The target is the bacterial CRISPR-associated endoribonuclease Cas2.

Target sequence: MSMTLAVTRNVSPRIRGFLASSMLELAPGVYSAPRLSPAVRDRIWTVLQDWFKAEQEASVVMVWQDANMPGGQSVKTLGLPPVELVELDGLIVTRHP

Starting binder sequence: DDDEDDDADLDDEELFKNLKKFAKRKGYKIDDSSIKAFAQIHKGLGGDLTNKSHKAFIKRIFQ

This is the structural model for those sequences.
């Protein structure tokens, strides 16, 4: 199990309520779970993917610890992130459009 | 809010039927796959397997 962080922008009340019930809200739009199993994390993401079909101009970024990835983390996104994630020399870095 | 069931554990199909009825009665717009996912997420987070506990979890989502 590993820590998972979800950061949202412009999501509907339904998505906010779901994340607040499944994770700890640290600040408006910021959610964390210190011990989230991969199975539960994947189910949460599946709900988000399904519900995001009805969203407009919303975004979600989910990040969790992953020792097998460069930088020790995995990232999944929905919507239009403000920056592009690229691999450079085995590291994940951001590129501003 | 209605407390329709005791705290006894239910099998998955009976729990699903009760949660679907509860959501419809409360006016929550939830499809069947989402209701199943919510029950599984609540269980995976260490929640009680009772109908009352799952109703509370779903109710919190729509507050």
């Amino acid at each position: 199990m590993s820590m998972t962080l979800a950061v949202t922008r412009n999501v509907s009340p339904r998505i906010r309520g779901f994340l607040a019930s499944s994770m700890l809200e640290l600040a408006p739009g910021v959610y964390s779970a210190p011990r989230l199993s991969p199975a539960v994390r994947d189910r949460i993401w599946t709900v988000l993917q399904d519900w995001f079909k009805a969203e407009q101009e919303a975004s979600v970024v989910m990040v969790w610890q992953d020792a097998n990835m460069p930088g020790g983390q995995s990232v999944k996104t929905l919507g239009l992130p403000p920056v592009e994630l690229v691999e450079l020399d085995g590291l994940i870095v951001t590129r501003h459009p | 809010d209605d407390d329709e069931d005791d705290d006894a554990d239910l099998d998955d199909e009976e729990l699903f039927k009760n949660l679907k009825k509860f959501a419809k009665r409360k006016g929550y717009k939830i499809d069947d796959s989402s209701i199943k996912a919510f029950a599984q997420i609540h269980k995976g987070l260490g929640g009680d397997l009772t109908n009352k506990s799952h109703k509370a979890f779903i109710k919190r989502i729509f507050q």

All structures here are computed predictions, and all outcomes come from evaluating their interfaces rather than from measurement.

## Variant 1: L45Y

With L45Y, the binder's predicted grip on the target loosens. In the starting design, our first baseline, L45 of binder helix 2 rests against target S22 and V40. The tyrosine variant cannot be placed reliably, suggesting that a bulky ring suits this spot poorly.

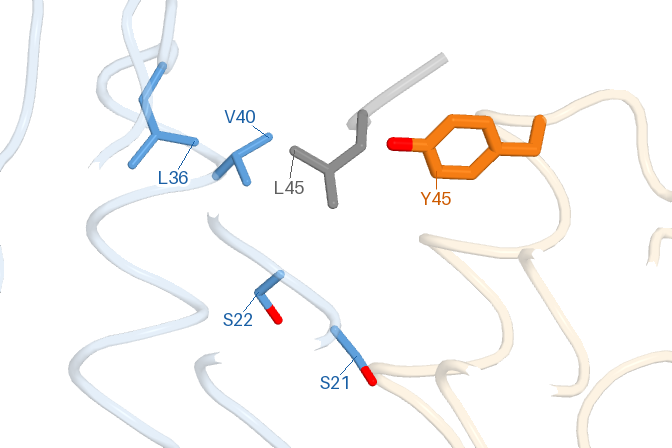
L45Y laid onto the baseline pose, with the old side chain gray, the new one orange, and target S21, S22, L36 and V40 blue. Each close-up shows one of several predicted models, with close polar atoms joined by dashes; a bond that most other predictions lack is treated as absent in the text.

## Variant 2: L45F and I61L

For L45F with I61L, the computed verdict is a loss. Baseline I61, in helix 3, lies against target G17 and F18, and makes a backbone hydrogen bond with target S21. No convincing complex emerges, and either the ring at 45 or the altered branching at 61 could be responsible.

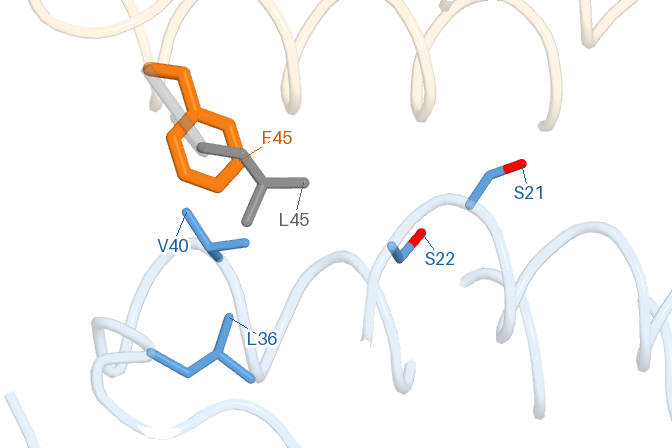
L45F overlaid on the baseline pose, beside target S21, S22, L36 and V40.

## Variant 3: F38L

After F38L, the binder is predicted to show a large gain in affinity. In helix 2, F38 touches target F18, V47 and W51; leucine keeps the contacts with F18 and W51. Binder I61 now also reaches target W51, although binder Q40 loses its hydrogen bond to target R43. The smaller side chain may let the binder settle more snugly around the target's rings. This becomes the baseline.

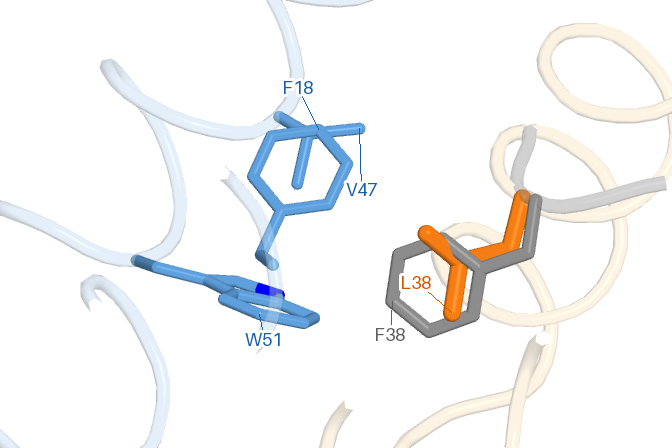
F38L with target F18, V47 and W51.

## Variant 4: I61A

The modelled grip of the I61A variant loosens sharply. Isoleucine covers target G17, F18 and W51, whereas alanine yields no dependable binding pose. A lone methyl group is probably too small to fill this hydrophobic patch.

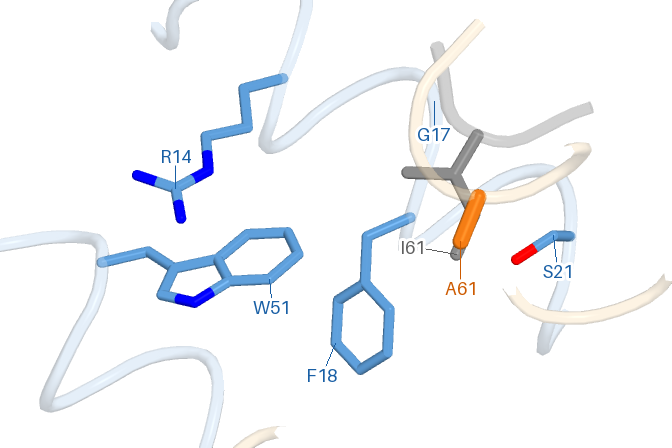
I61A with target R14, G17, F18, S21 and W51.

## Variant 5: D9E and A37Q

Pairing D9E with A37Q brings a predicted gain. Binder loop position 9 has no consistent target contact before or after. In helix 2, A37 only grazes target V47, while glutamine packs against it and hydrogen-bonds to target R43. Its longer reach and polar tip plausibly explain the gain, though neither edit is tested alone. Both join the baseline.

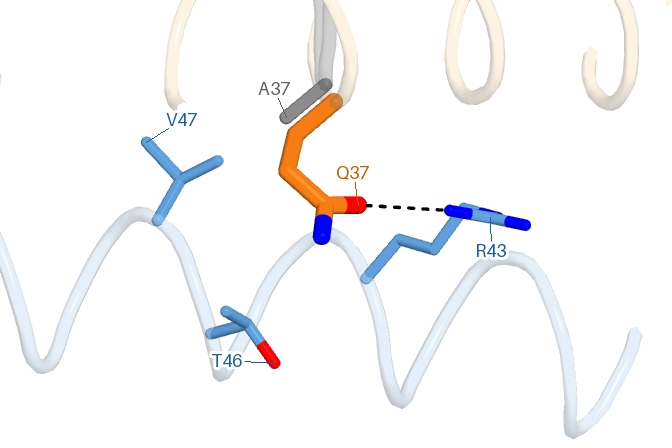
A37Q with target R43, T46 and V47.

## Variant 6: R60K and F62P

After R60K and F62P, expected affinity falls far below the baseline's. In binder helix 3, R60 brushes target S21 and F62 leans on target R14; the variant has no reliable placement. Proline removes the aromatic surface and may distort the helix end, but its effect cannot be separated from lysine's.

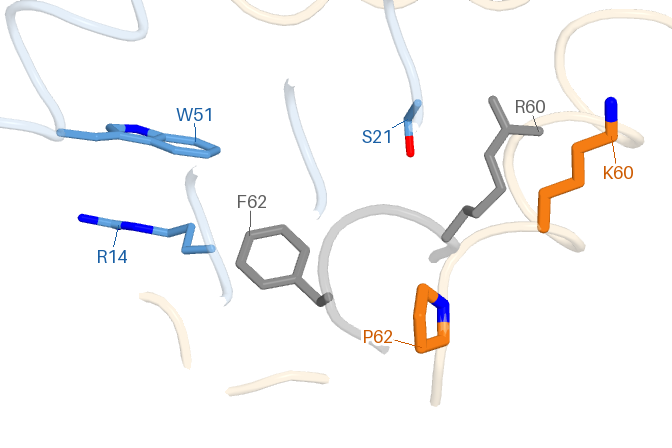
F62P and R60K overlaid on the baseline pose, near target R14, S21 and W51.

## Variant 7: I41F and F62N

With I41F and F62N, the predicted grip weakens greatly. Baseline I41, in helix 2, nestles among target F18, R43 and I44. A ring may crowd that space, while asparagine may poorly replace binder F62 against target R14. The modelled complex is too uncertain to tell which matters.

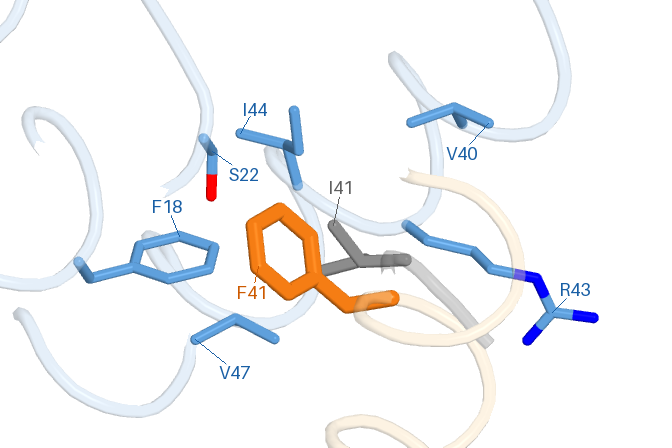
I41F overlaid on the baseline pose, among target residues including F18, R43 and I44.

## Variant 8: I61F

The computed verdict on I61F is a large loss. Isoleucine's fit against target G17, F18 and W51 gives way to an uncertain pose. Since alanine also fares badly, this position appears to need a particular size and shape as well as hydrophobicity.

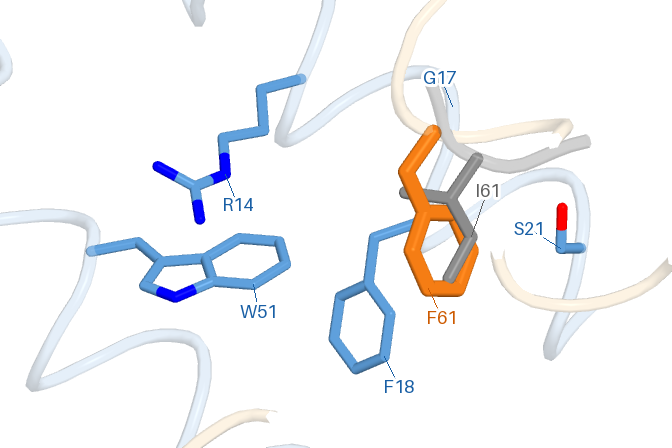
I61F with target R14, G17, F18, S21 and W51.

## Variant 9: Q37W

After Q37W, the binder is expected to lose much of its affinity. Glutamine hydrogen-bonds to target R43 and lies against target V47; with tryptophan, no trustworthy arrangement appears. The indole ring lacks glutamine's hydrogen-bond-accepting oxygen and may also be too large.

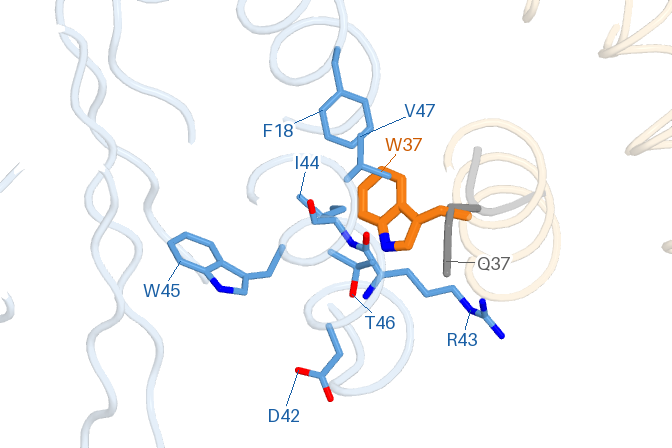
Q37W overlaid on the baseline pose, near target residues including R43, T46 and V47.

## Variant 10: L38W

The L38W variant's modelled hold on the target slackens greatly. Leucine sits against target F18 and W51, but tryptophan leaves the binder's placement unresolved. Together with F38L, this suggests that an aromatic ring at binder position 38 crowds the target's own rings.

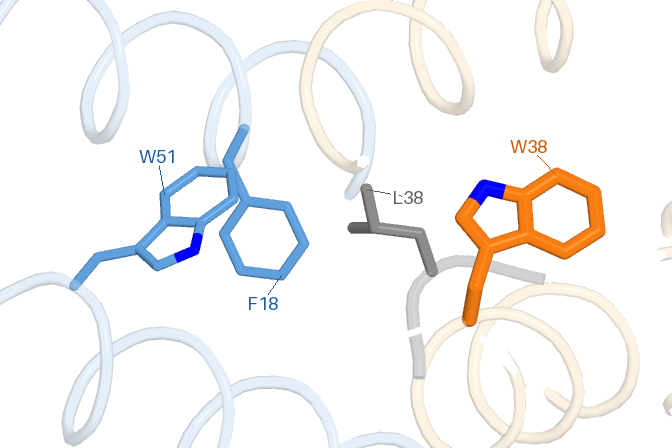
L38W with target F18 and W51.

## Variant 11: I61M

For I61M, the prediction is a large loss. No well-defined pose replaces isoleucine's packing against target G17, F18 and W51. Methionine is similar in volume but unbranched and flexible, so isoleucine's compact, stiffer shape may be what counts.

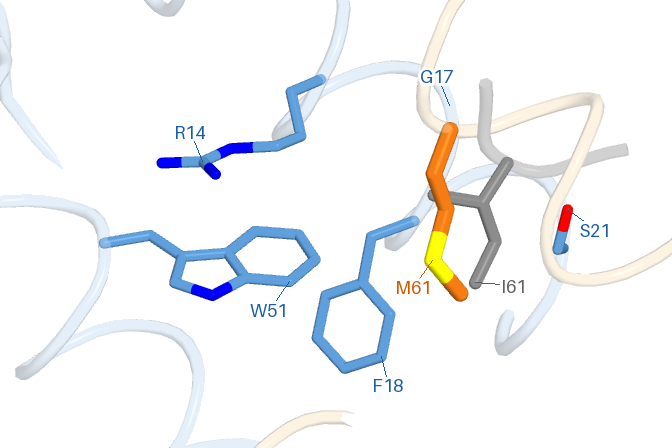
I61M with target R14, G17, F18, S21 and W51.

## Variant 12: I41L

After I41L, predicted affinity drops steeply. Isoleucine contacts target F18, R43 and I44, yet its isomer gives no credible complex. The edit merely moves a methyl branch outward, which suggests a closely fitted site where even a conservative change is costly.

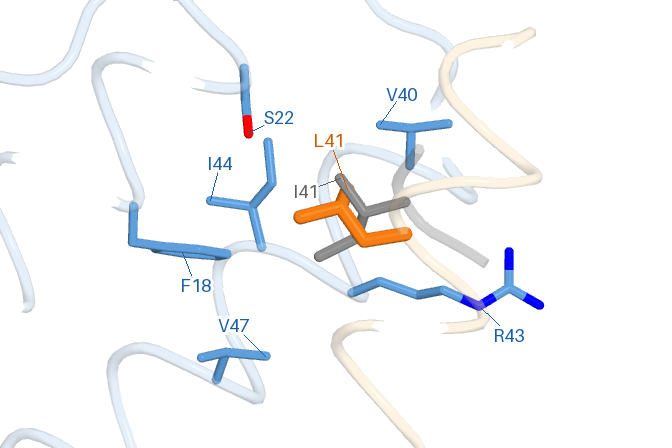
I41L among target residues including F18, R43 and I44.

## Variant 13: I41E and I61R

With I41E and I61R, the computed grip becomes far looser. The two isoleucines share target F18, with I41 also touching target R43 and I44, and I61 target G17 and W51. The variant finds no dependable pose. Burying charge against nonpolar surface is a likely cost at either position.

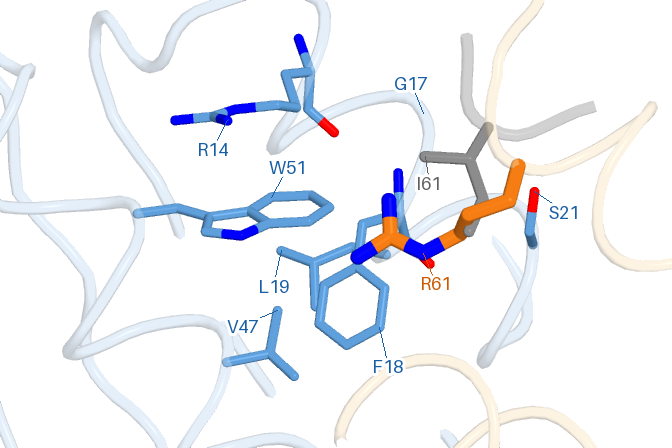
I61R overlaid on the baseline pose, near target residues including G17, F18 and W51.

## Variant 14: F57E

The modelled verdict on F57E is a heavy loss. In binder helix 3, F57 rests on target S21, while glutamate leaves the binding mode in doubt. Trading a flat ring for a charged group probably sacrifices packing and makes water harder to shed.

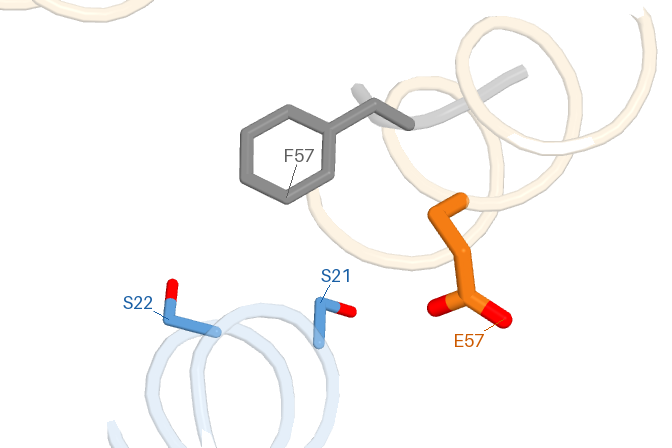
F57E overlaid on the baseline pose, beside target S21 and S22.

## Variant 15: F57H

After F57H, the binder is predicted to gain affinity. Histidine replaces phenylalanine's packing against target S21 with a hydrogen bond. Binder I61 now packs against that serine, while binder L38 loses touch with target W51. Unlike glutamate, histidine offers polarity while keeping a largely uncharged ring, which may suit the serine's hydroxyl. The edit is carried forward.

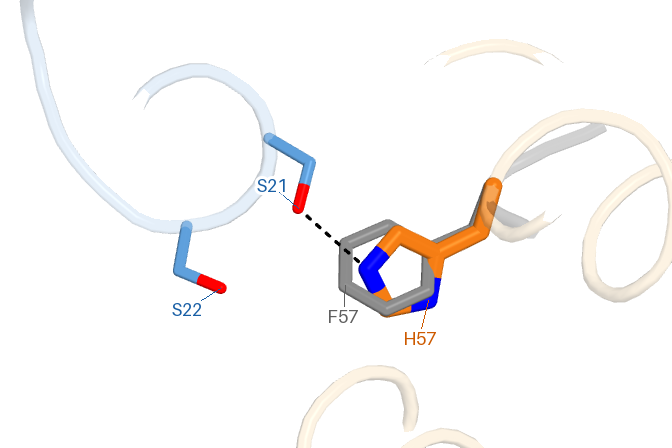
F57H with target S21 and S22.

## Variant 16: S53G

The predicted grip of the S53G variant tightens. Neither serine nor glycine at this helix 3 position steadily touches the target, and binder H57 loses its hydrogen bond to target S21. The contacts do not explain this gain, but they caution against treating that bond as essential. S53G enters the baseline.

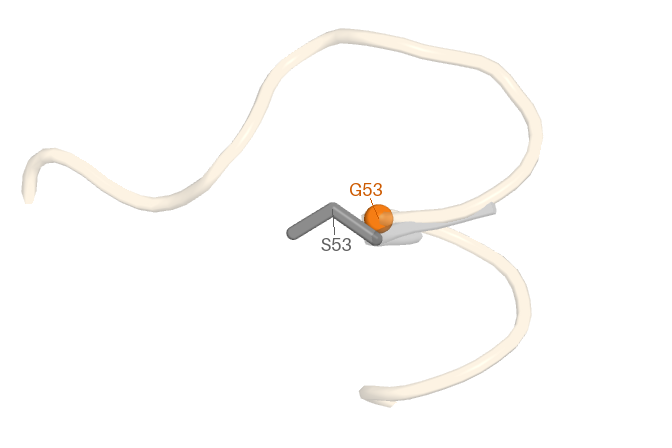
S53G, with no target residue close enough to draw.

## Variant 17: L38M and I61V

Combining L38M with I61V gives a large computed loss. The binder adopts a different pose. Where L38 touches only target F18, methionine also reaches target G17 and W51. Where I61 spans target G17, F18, S21 and W51, valine retains only S21. The shorter valine may anchor helix 3 poorly, though either edit could drive the shift.

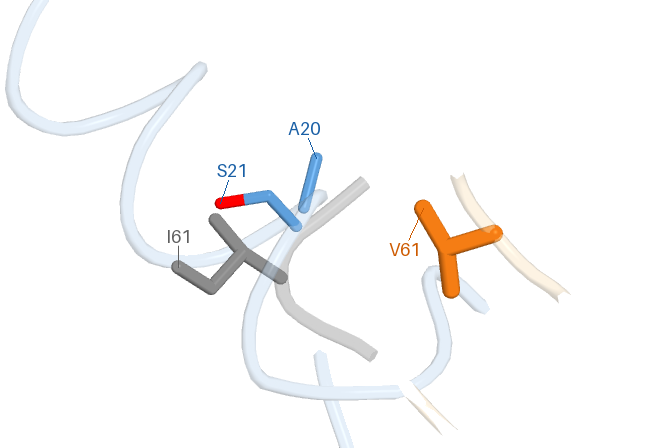
I61V beside target A20 and S21, with the old binder laid onto the new pose.

## Variant 18: L38I and L45I

After L38I and L45I, expected affinity is roughly level with the baseline's. Binder position 38 keeps target F18 and regains W51, while position 45 goes from packing against target S22 and V40 to skimming them, along with target S21 and L36. Binder H57 packs against and hydrogen-bonds to target S21, but binder S34 loses a hydrogen bond to target D50. These changes may offset each other, and the baseline stays.

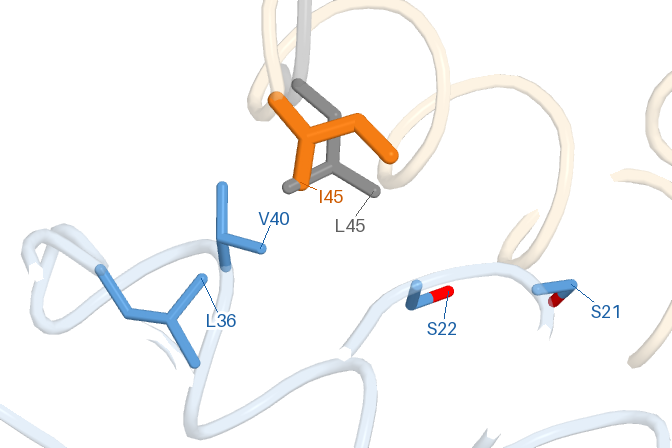
L45I with target S21, S22, L36 and V40.

## What this target wants from a binder

The best design is variant 16, which carries D9E, A37Q, F38L, S53G and F57H and is predicted to bind far better than the start, with a confidently modelled interface.

Final binder sequence: DDDEDDDAELDDEELFKNLKKFAKRKGYKIDDSSIKQLAQIHKGLGGDLTNKGHKAHIKRIFQ

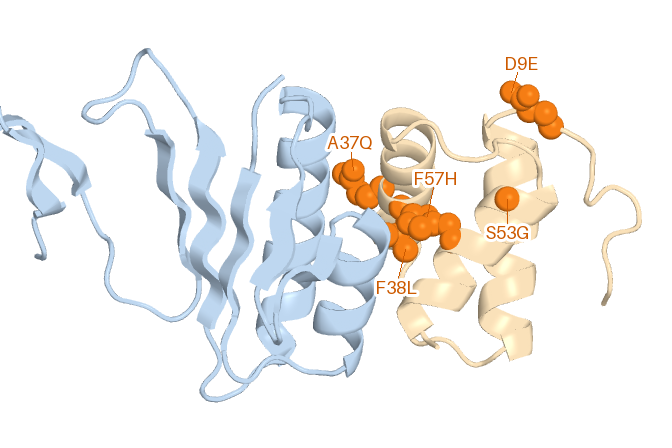
The final complex, with the target pale blue, the binder pale orange, and side chains that differ from the start as orange spheres.

The predictions favor branched aliphatic side chains around target F18: isoleucine at binder positions 41 and 61, the latter also reaching target W51, and leucine at 38. Binder L45 extends this surface to target S22 and V40, and isoleucines at 38 and 45 are tolerated as a pair.

Around that core, they favor glutamine at 37, which hydrogen-bonds to target R43 but was introduced together with D9E, and histidine at 57, near target S21. Glycine at 53 helps for reasons that remain unclear. The best design also keeps binder S34 hydrogen-bonded to target D50 and W51, and binder F62 against target R14.

The predictions argue against aromatic rings at binder positions 38, 45 and 61, tryptophan at 37, glutamate at 57, and even modest reshaping of either core isoleucine. Charges at 41 and 61 and replacements of F62 also look unfavorable, although that evidence comes only from paired edits.